The target site mixes positive charge with exposed rings. Lysines and arginines stand beside tyrosine, tryptophan, phenylalanine and proline, with a few acidic residues among them. A binder here has to answer the positive charge, offer flat surfaces to the rings, and avoid burying a charge without a partner. Which of its side chains matter most, and which can be swapped freely?

The target is a DUF771 domain-containing protein from Aerococcus, and the binder is an antibody Fv, a heavy chain paired with a light chain. All structures and all outcomes below are computed by a model, not measured, so whether any design really binds is unknown.

Target sequence: METTSLINSLIAKEIELAIAEKEKKIKELEIASDKGSIGDMKWFCERTGMSANPAKDRILYPFRKELEGKLVKYPESSGSKWQFNKFLVNQWITENFERW

Starting binder, heavy then light chain: VH: EVQLQESGPSLVKPSQTLSLTCSVTGDSITSNIWSWIRKFPGNKLEYMGYISARGGTYYHPSLKSRISITRDTSKNQYYLQLNSVTTEDTATYYCARPPPKYWGQGTSVTVSS VL: DIVLTQSPATLSVTPGDSVSLSCRASQSLSDGLHWYQQKSHESPRLLIKYISQRESGIPSRFSGSGSGTDFTLSINSVETEDFGMYFCQQIYDLPYTFGGGTKLEIK

Backbone model:
């Protein structure tokens, strides 16, 4: 039995273990990101550093065509709940901060 | 207390440029959105556009080829420039901080030969 | 552009009457609707923001209600200083638009 064949087999096993550890880490990160998936107006106010009405004036209504639907669910009436996809909204904020 | 005051000419000839200044006291123009709104004869109000806290602008599509909103943060002023005016631009012009509790007093502008 | 239709165009009342002013939108607005008063030779005065939030310093006789496309400004027991023009404004979609106004006048 050649020593090179044994070494290659050991290397392949180490690669498989490293891949398994990375896949486990990816799953853990995916689960963590799902825990904060939906926010409310309080979350959005804390994230942007604004109170609710300034946030509506400067961000939520001027950019509604970009936000409504996938990112933000707008209420039917005053006092109804706002809902935010935290992941998508955070991404949008990072890309668009200079506009508001 | 926040105050806004418009200044500029009351009479402008057709094809010229209307230039207005809004002077702001009691607040920084880098801390909010600042708007221009006009009221035509007959009580029709039109939202013309804004300049944001970070200097981004929005313009009404019907005005986009003729309008410019700018600012000078050292003077705490923002400006309206409307090119190639016609008699249809005759209106009272307001600066405002929306959803505005704070409006300027308005400046009447007539476009006439 | 979103069209706001205000009715009636003119409303003649006696001080002490209670009134309702209508604003109808060409599409749903979420909570993006404001109400203003404008008296002769004055700038607009914000009364109600986001359908029903009374602005600081506005008397409690003013209230706003509605949802979707139908909105109402109510004035309970009109006072003499209330006469003038009333406008609704939508801020749901750019360009922002105003209604044509309702004139509240003394009978």
């Amino acid at each position: 039995m050649e020593t090179t064949s044994l070494i290659n087999s050991l290397i392949a096993k180490e690669i498989e273990l490293a891949i398994a550890e990375k896949e486990k880490k990816i799953k853990e990160l995916e689960i963590a990101s799902d825990k904060g998936s939906i926010g409310d107006m309080k979350w959005f106010c804390e994230r942007t550093g604004m109170s609710a009405n300034p946030a509506k004036d400067r961000i939520l209504y001027p950019f509604r065509k970009e936000l409504e639907g996938k990112l933000v669910k707008y209420p039917e009436s005053s006092g109804s709940k706002w809902q935010f996809n935290k992941f998508l909204v955070n991404q949008w904020i990072t890309e668009n901060f200079e506009r508001w | 207390e926040v105050q806004l005051q418009e200044s500029g000419p009351s009479l402008v000839k057709p094809s010229q440029t209307l230039s207005l200044t809004c002077s702001v006291t009691g607040d920084s123009i880098t801390s909010n959105i600042w708007s221009w709104i006009r009221k035509f004869p007959g009580n029709k109000l039109e939202y013309m556009g804004y300049i944001s806290a970070r200097g981004g602008t929005y313009y009404h599509p019907s005005l986009k080829s003729r309008i410019s909103i700018t600012r000078d943060t050292s003077k705490n002023q923002y400006y309206l420039q409307l090119n190639s005016v016609t008699t249809e631009d005759t209106a009272t012009y307001y600066c405002a901080r929306p959803p505005p509790k704070y409006w300027g007093q308005g400046t009447s502008v007539t476009v006439s030969s | 552009d979103i069209v706001l239709t205000q009715s009636p165009a003119t409303l003649s009342v006696t001080p002490g009457d209670s009134v309702s002013l209508s604003c109808r939108a060409s599409q749903s607005l979420s909570d993006g609707l404001h109400w203003y008063q404008q008296k002769s030779h004055e700038s607009p005065r914000l009364l109600i923001k986001y359908i029903s939030q009374r602005e600081s310093g506005i008397p409690s006789r003013f209230s706003g209600s509605g949802s979707g496309t139908d909105f109402t400004l109510s004035i309970n027991s009109v006072e003499t200083e209330d006469f003038g023009m009333y406008f609704c404004q939508q801020i749901y979609d750019l360009p922002y638009t105003f209604g044509g106004g309702t004139k509240l006048e003394i009978k």

Binder residues carry the prefix H: or L:, and residues without a prefix belong to the target. Numbering simply counts along each chain and follows no antibody scheme. Each design is built on the template, the best design so far, and a design predicted to be better becomes the next template.

In the starting model, the heavy chain covers R58 and the end of the chain from F97 to W100. H:I33 packs against R58, and the side chain of H:S52 hydrogen-bonds to the backbone of R99. The light chain covers N53 to K65: L:D31 forms a salt bridge with K56, L:Y50 lies against N53, K56 and Y61, and L:D93 forms salt bridges with R64 and K65.

## Design 1: L:L33F

L:L33 sits in CDR-L1 and has no lasting contact with the target. What happens when this leucine becomes the larger, aromatic phenylalanine?

Result: Predicted binding is essentially unchanged by L:L33F, and the template stays as it is. The new phenylalanine does not reach the target either. Small shifts appear elsewhere: H:R54 gains a hydrogen bond to the backbone of F97, while L:Y50 loses its packing on Y61. A side chain that makes no contact before or after the change probably has little direct influence.

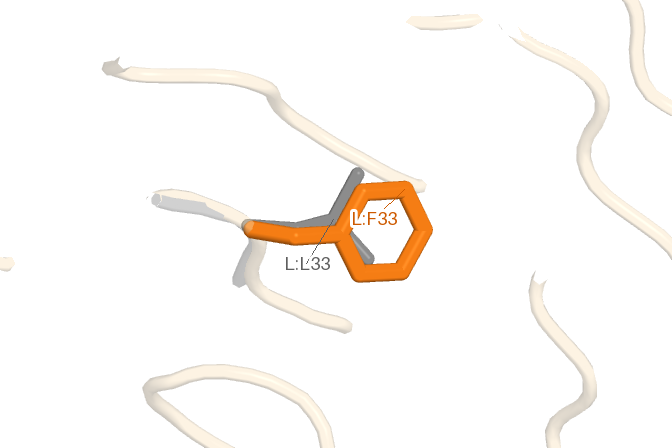
L:L33F in close-up, with the old side chain in gray and the new one in orange; no target residue is close enough to be drawn. In every panel, a dashed line is a polar contact in that particular model; the text counts only contacts that most of the models share.

## Design 2: H:S52W, L:G32D and L:D93E

Three mutations arrive together. H:S52W puts a large ring in CDR-H2, L:G32D adds a negative charge in CDR-L1, and L:D93E lengthens an acidic side chain in CDR-L3. How does the combination fare?

Result: The combination is predicted to be strongly harmful, so the template is kept. In the template, H:S52 hydrogen-bonds to the backbone of R99, the backbone of L:G32 hydrogen-bonds to Y61, and L:D93 pairs with R64 and K65. The model gives no reliable placement for the mutated complex, so its contacts cannot be read. Tryptophan is far bulkier than serine and may not fit at H:52, but the harm cannot be assigned to any one mutation.

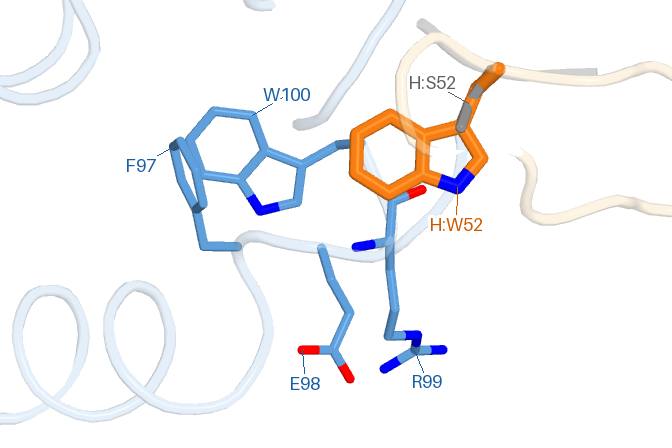
H:S52W laid onto the earlier design's pose, near target residues F97, E98, R99 and W100.

## Design 3: H:N32D, H:I33Y and H:P98I

Here CDR-H1 receives an acid and a tyrosine at neighboring positions, and CDR-H3 exchanges a proline for isoleucine. Is the set better or worse than the template?

Result: The calculation favors this design, and all three mutations enter the template. H:N32 makes only slight contact with R58, whereas H:D32 forms a salt bridge with it. H:I33 packs on R58 alone; H:Y33 packs on both R58 and W100, and its side chain hydrogen-bonds to the backbone of R58. H:P98 is only marginally in touch with D57, while H:I98 packs on it. Pairing a negative side chain with the positive R58 is a likely contributor, though this design cannot separate the three effects.

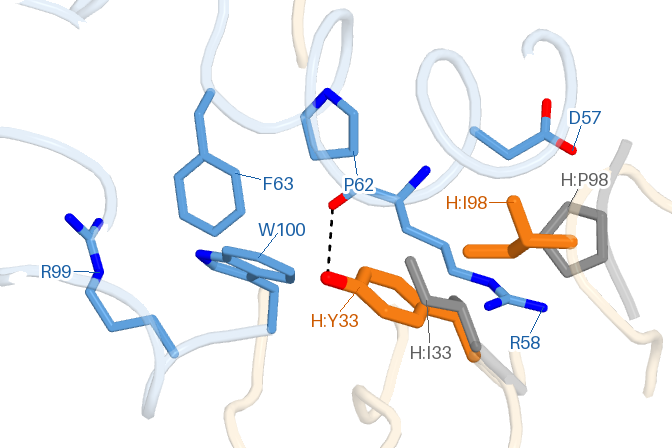
H:I33Y and H:P98I in close-up, with target residues D57, R58, P62, F63, R99 and W100.

## Design 4: H:P99S

H:P99, in CDR-H3, packs on D57. Suppose the rigid proline gives way to serine, which is small and polar. What follows?

Result: H:P99S is predicted to strengthen binding, and it joins the template. The contacts do not explain why, since H:S99 touches D57 only lightly where the proline packs against it. The gain may come from the loop itself, because serine lacks proline's rigid ring, but that is an inference.

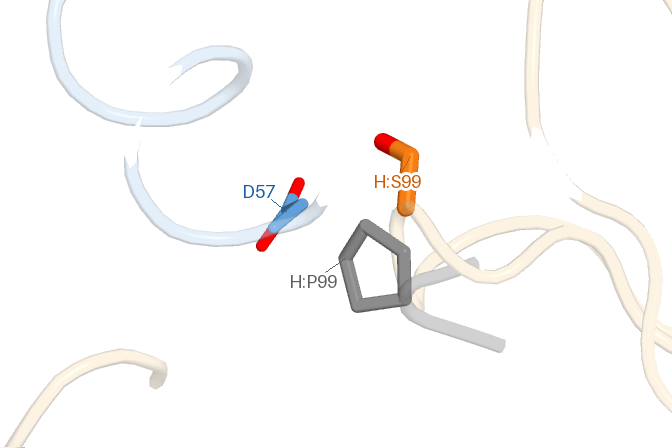
H:P99S in close-up, with target residue D57.

## Design 5: H:D32V

H:D32 holds a salt bridge with R58. What if it becomes valine, which is uncharged and greasy?

Result: This single mutation is computed to be highly unfavorable, and H:D32 stays in the template. H:V32 still packs on R58, but the salt bridge is gone. Its neighbor H:Y33 also loses the hydrogen bond to the backbone of R58 and its packing on W100, and H:R54 no longer packs on W100. New packing of H:I98 on D57 and a backbone hydrogen bond from L:G32 to Y61 do not make up for this. The simplest inference is that valine has no charge to offer the arginine.

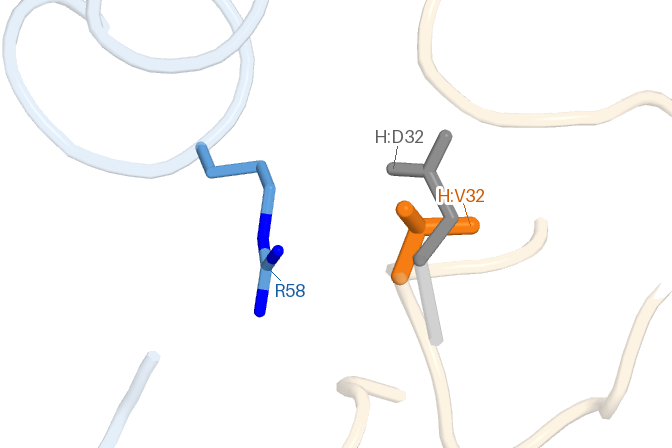
H:D32V in close-up, with target residue R58.

## Design 6: L:Y50L

L:Y50, in CDR-L2, packs on N53, K56 and Y61, and its side chain hydrogen-bonds to D57, including the backbone there. Can leucine do the same job?

Result: L:Y50L is predicted to weaken binding, so the tyrosine remains. Leucine still packs on N53 and K56 but loses Y61 and the hydrogen bonds to D57. H:I98 and H:S99 now pack on D57, and the backbone of L:G32 bonds to Y61, without restoring the prediction. Leucine lacks the aromatic ring that tyrosine sets against Y61, which is a plausible reason for the loss.

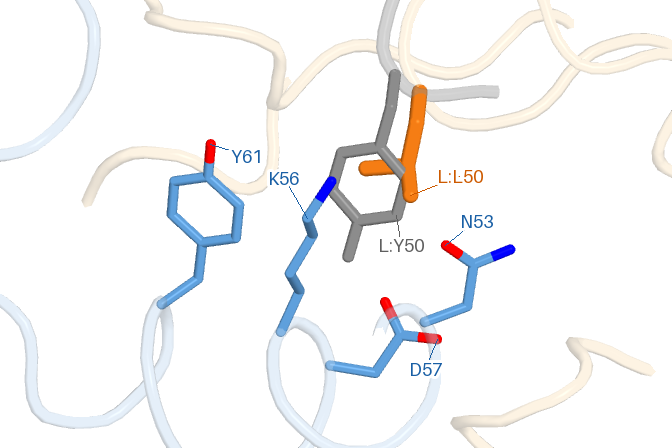
L:Y50L in close-up, with target residues N53, K56, D57 and Y61.

## Design 7: L:Y50F, L:D93W and L:L94Q

Now L:50 keeps a ring but loses its hydroxyl. At the same time, in CDR-L3, L:D93 becomes tryptophan and L:L94 becomes glutamine. What does the combination do?

Result: Taken together, these mutations are predicted to be harmless, neither better nor worse, and the template does not change. L:F50 keeps the packing on N53, K56 and Y61 but not the hydrogen bonds to D57. L:W93 packs on R64 without the salt bridges to R64 and K65, and L:Q94 trades packing on P62 for a hydrogen bond to its backbone. L:Y92 also comes to pack on Y74. The retained ring at L:50 may help to preserve the interface, though gains and losses among the three could also cancel.

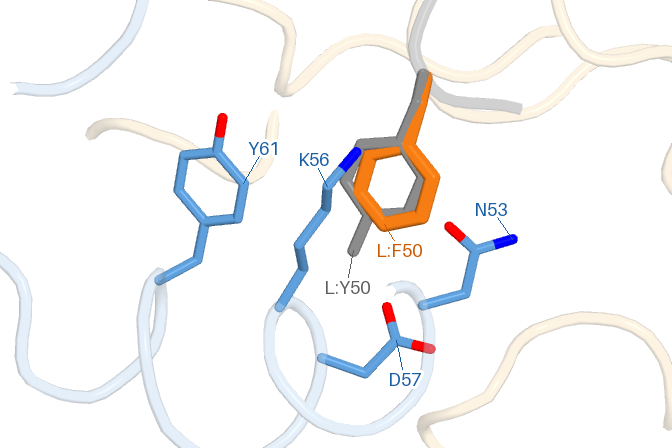
L:Y50F in close-up, with target residues N53, K56, D57 and Y61.

## Design 8: L:Y50I

Isoleucine is another greasy side chain without a ring. How does it perform at L:50 when it is the only change?

Result: The calculation strongly disfavors L:Y50I, and the template keeps its tyrosine. Of the tyrosine's contacts, only packing on K56 survives; N53, Y61 and the hydrogen bonds to D57 are all lost. As with leucine, an aliphatic side chain seems a poor substitute for an aromatic one here.

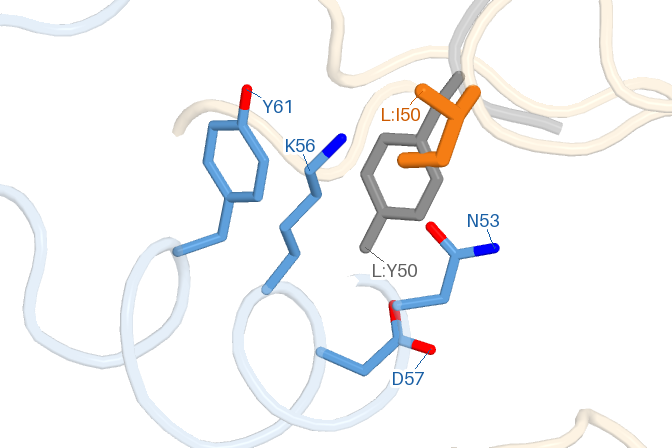
L:Y50I in close-up, with target residues N53, K56, D57 and Y61.

## Design 9: H:Y33E, H:P100K and L:Y50G

This design puts an acid at H:33 in CDR-H1, a lysine at H:100 in CDR-H3, and at L:50 a glycine, which has no side chain at all. What is the outcome?

Result: Predicted binding is greatly reduced, and none of the three is carried forward. In the template, H:Y33 packs on R58 and W100, H:P100 lies at the edge of D57, and L:Y50 makes its broad contact with N53, K56, D57 and Y61. The model finds no dependable arrangement for the new complex. Two aromatic side chains disappear at once, which probably costs contact area, but the blame cannot be divided.

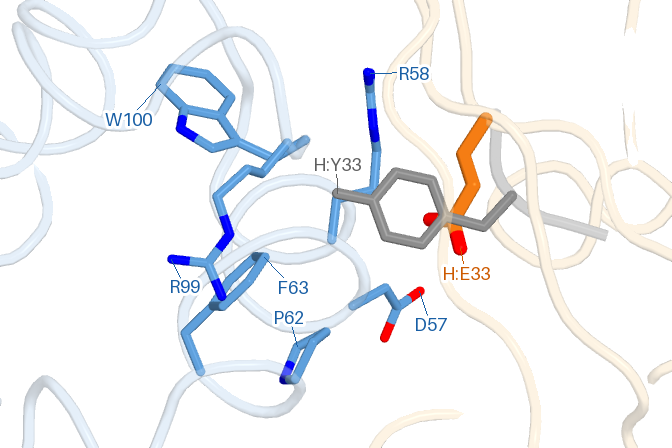
H:Y33E in close-up, with target residues D57, R58, P62, F63, R99 and W100.

## Design 10: H:A53S, H:S99F and L:Y92L

A small change in CDR-H2 comes with a large ring in CDR-H3 and the loss of one in CDR-L3. Does the added ring offset the missing one?

Result: The combination is predicted to weaken binding severely, so the template stands. H:F99 does gain packing on N53 and D57, and H:S53 keeps the same faint contact with W100 as the alanine. L:L92 still packs on Y61 and R64 and keeps its backbone hydrogen bond to R64, but the tyrosine's hydrogen bond to E68 is lost. Leucine cannot make that polar contact, which may be part of the cost; the other mutations may matter as much.

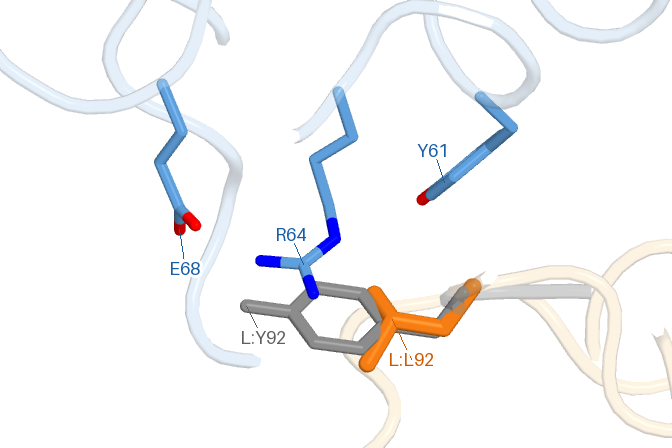
L:Y92L in close-up, with target residues Y61, R64 and E68.

## Design 11: L:Q53E

L:Q53, in CDR-L2, hydrogen-bonds to N53 of the target. Glutamate has nearly the same size but carries a negative charge. Does the charge matter?

Result: L:Q53E leaves predicted binding about where it was, and the template retains glutamine. The hydrogen bond to N53 persists. Around it, L:Y50 trades its hydrogen bond to the backbone of D57 for one to the backbone of N53 and loses packing on Y61, and L:D93 no longer packs on R64, while the backbone of L:G32 gains a bond to Y61. The similar size and polarity of the two side chains fit the neutral outcome.

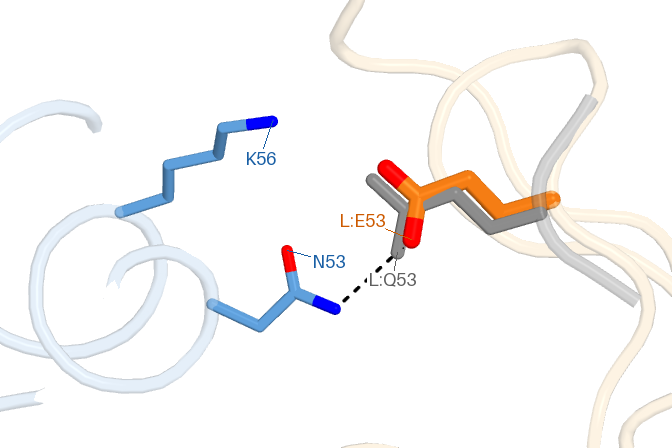
L:Q53E in close-up, with target residues N53 and K56.

## Design 12: L:S30A

The side chain of L:S30, in CDR-L1, hydrogen-bonds to Y61 and to the backbone of P75. Alanine removes the hydroxyl. How much is lost?

Result: By the calculation, L:S30A is neutral, and the template is unchanged. The hydrogen bonds vanish, but L:A30 packs on Y61 and P75, and L:D31 also comes to pack on P75. Nonpolar contact may compensate for the missing polar ones.

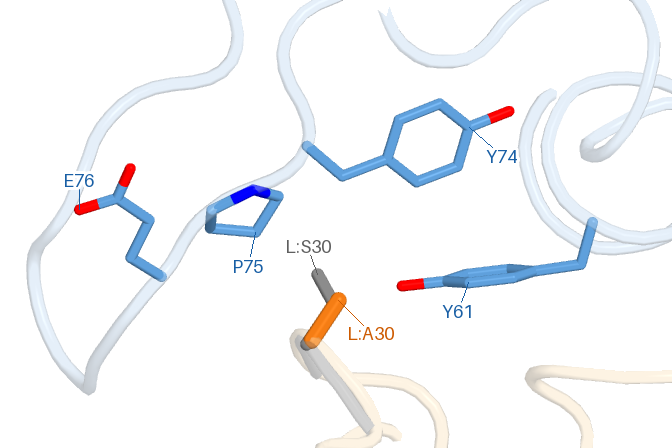
L:S30A in close-up, with target residues Y61, Y74, P75 and E76.

## Design 13: H:Y33V

H:Y33 packs on R58 and W100 and hydrogen-bonds to the backbone of R58. What does valine do in its place?

Result: H:Y33V is computed to be unfavorable, and the tyrosine stays. Valine keeps packing on R58 but loses the hydrogen bond and W100, and H:R54 also stops packing on W100. Valine is smaller and has neither ring nor hydroxyl, which plausibly accounts for the loss.

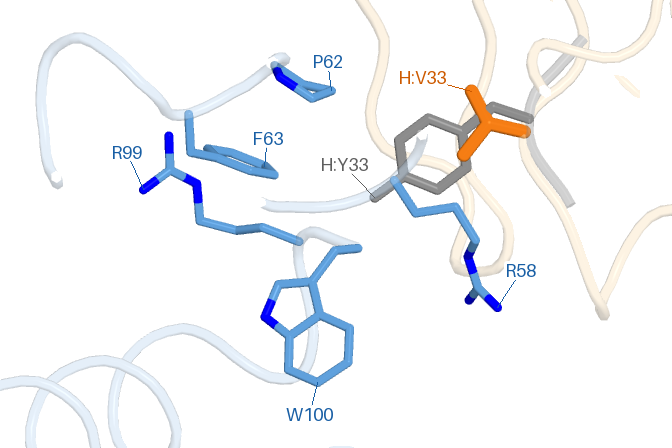
H:Y33V in close-up, with target residues R58, P62, F63, R99 and W100.

## Design 14: L:Y50N, L:I91Y and L:Y92W

Three light-chain positions that face Y61 change together: L:50 loses its ring, L:91 gains one, and L:92 receives a bigger one. What is the net effect?

Result: The set is predicted to be very harmful, and the template is kept. The tyrosines at L:50 and L:92 and the isoleucine at L:91 all pack on Y61 in the template, but the mutated complex has no trustworthy pose to compare with them. Changing the size of several neighboring side chains probably upsets their fit, and no single culprit can be named.

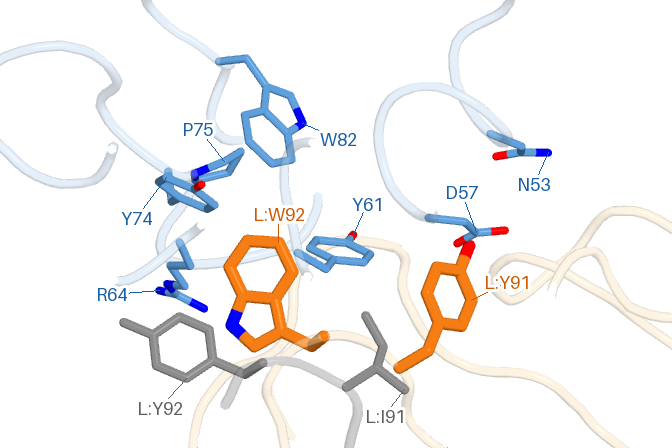
L:Y92W and L:I91Y in close-up, with target residues N53, D57, Y61, R64, Y74, P75 and W82.

## Design 15: H:S31W, H:R54I and L:K49L

Tryptophan enters CDR-H1, isoleucine replaces an arginine in CDR-H2, and leucine replaces a framework lysine. Is this a better surface for the target?

Result: Binding is predicted to be weaker, and all three mutations are dropped. H:W31 keeps the backbone hydrogen bond to R58, and L:L49 touches N53 as slightly as the lysine does. H:R54 packs on F97, E98 and W100 and shares a backbone-to-backbone hydrogen bond with W100; H:I54 packs on R99 and W100 without that bond. Isoleucine also lacks a positive charge to suit E98, a possible factor in a result that three mutations share.

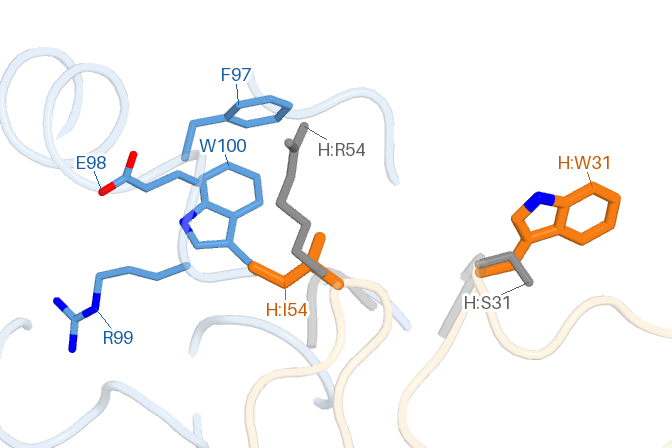
H:R54I and H:S31W in close-up, with target residues F97, E98, R99 and W100.

## Design 16: H:S99R, L:Y92F and L:Y96T

Arginine goes into CDR-H3, while in CDR-L3 one tyrosine loses its hydroxyl and another becomes threonine. Where does this leave binding?

Result: The calculation disfavors the combination, and the template remains. H:R99 packs on P62. L:F92 keeps its packing on Y61 and R64 and its backbone bond to R64 but loses the hydrogen bond to E68, and L:T96 gives up the tyrosine's slight contact with Y61 and P62. Another positive charge on an already positive surface may be unwelcome, but the mutations are not separated.

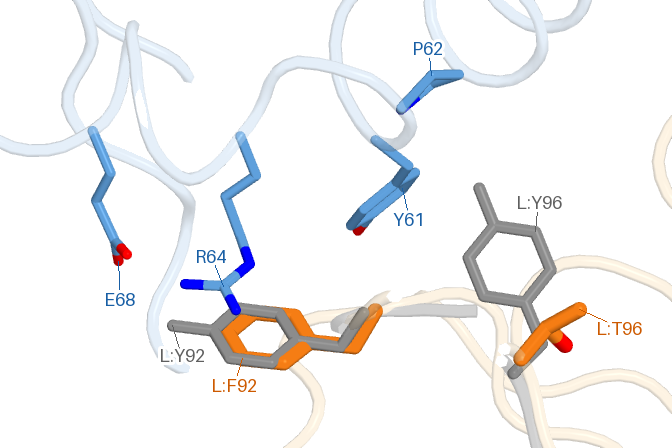
L:Y92F and L:Y96T in close-up, with target residues Y61, P62, R64 and E68.

## The best design

The best design overall is the starting binder with H:N32D, H:I33Y, H:P98I and H:P99S. It is predicted to bind far better than the start, and its modelled interface is confident.

Final binder, heavy then light chain: VH: EVQLQESGPSLVKPSQTLSLTCSVTGDSITSDYWSWIRKFPGNKLEYMGYISARGGTYYHPSLKSRISITRDTSKNQYYLQLNSVTTEDTATYYCARISPKYWGQGTSVTVSS VL: DIVLTQSPATLSVTPGDSVSLSCRASQSLSDGLHWYQQKSHESPRLLIKYISQRESGIPSRFSGSGSGTDFTLSINSVETEDFGMYFCQQIYDLPYTFGGGTKLEIK

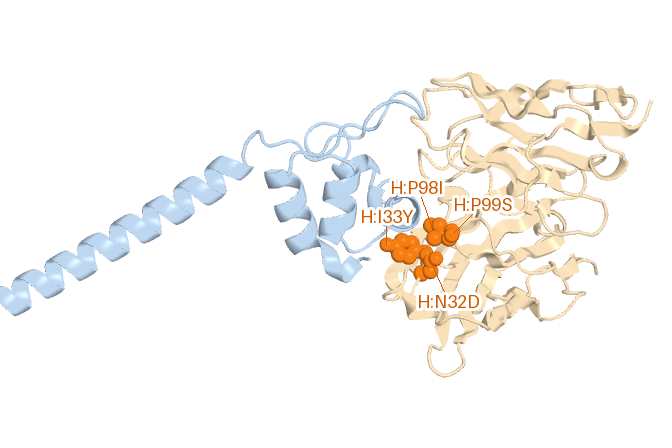
The whole final complex, with the target in pale blue, the binder in pale orange, and the side chains that differ from the start as orange spheres.

## What this target wants from a binder

The predictions favor an acid at H:32 to pair with R58; valine there, tested alone, is strongly disfavored. They favor tyrosine at H:33, where it reaches both R58 and W100, and valine alone is worse. At H:99, serine is preferred to proline, while phenylalanine and arginine appear only in losing combinations. The isoleucine at H:98 arrived in a winning set, so its own share is unknown.

On the light chain, L:50 calls for an aromatic ring against N53, K56 and Y61. Leucine and isoleucine are each worse alone, whereas phenylalanine is tolerated within a neutral set, so the hydroxyl looks less important than the ring. Tyrosine at L:92 is the safest choice, since every design that replaces it does worse, though always alongside other mutations. The acid at L:93 suits R64 and K65, yet a neutral set replaces it with tryptophan, so its salt bridges are not clearly essential. L:30, L:33 and L:53 tolerate the single changes tried.

What to avoid, on these predictions, is removing the charge at H:32 or putting aliphatic side chains at H:33 or L:50. Several simultaneous changes to the contact residues are also risky: most such sets here do worse, and they rarely show which mutation is responsible.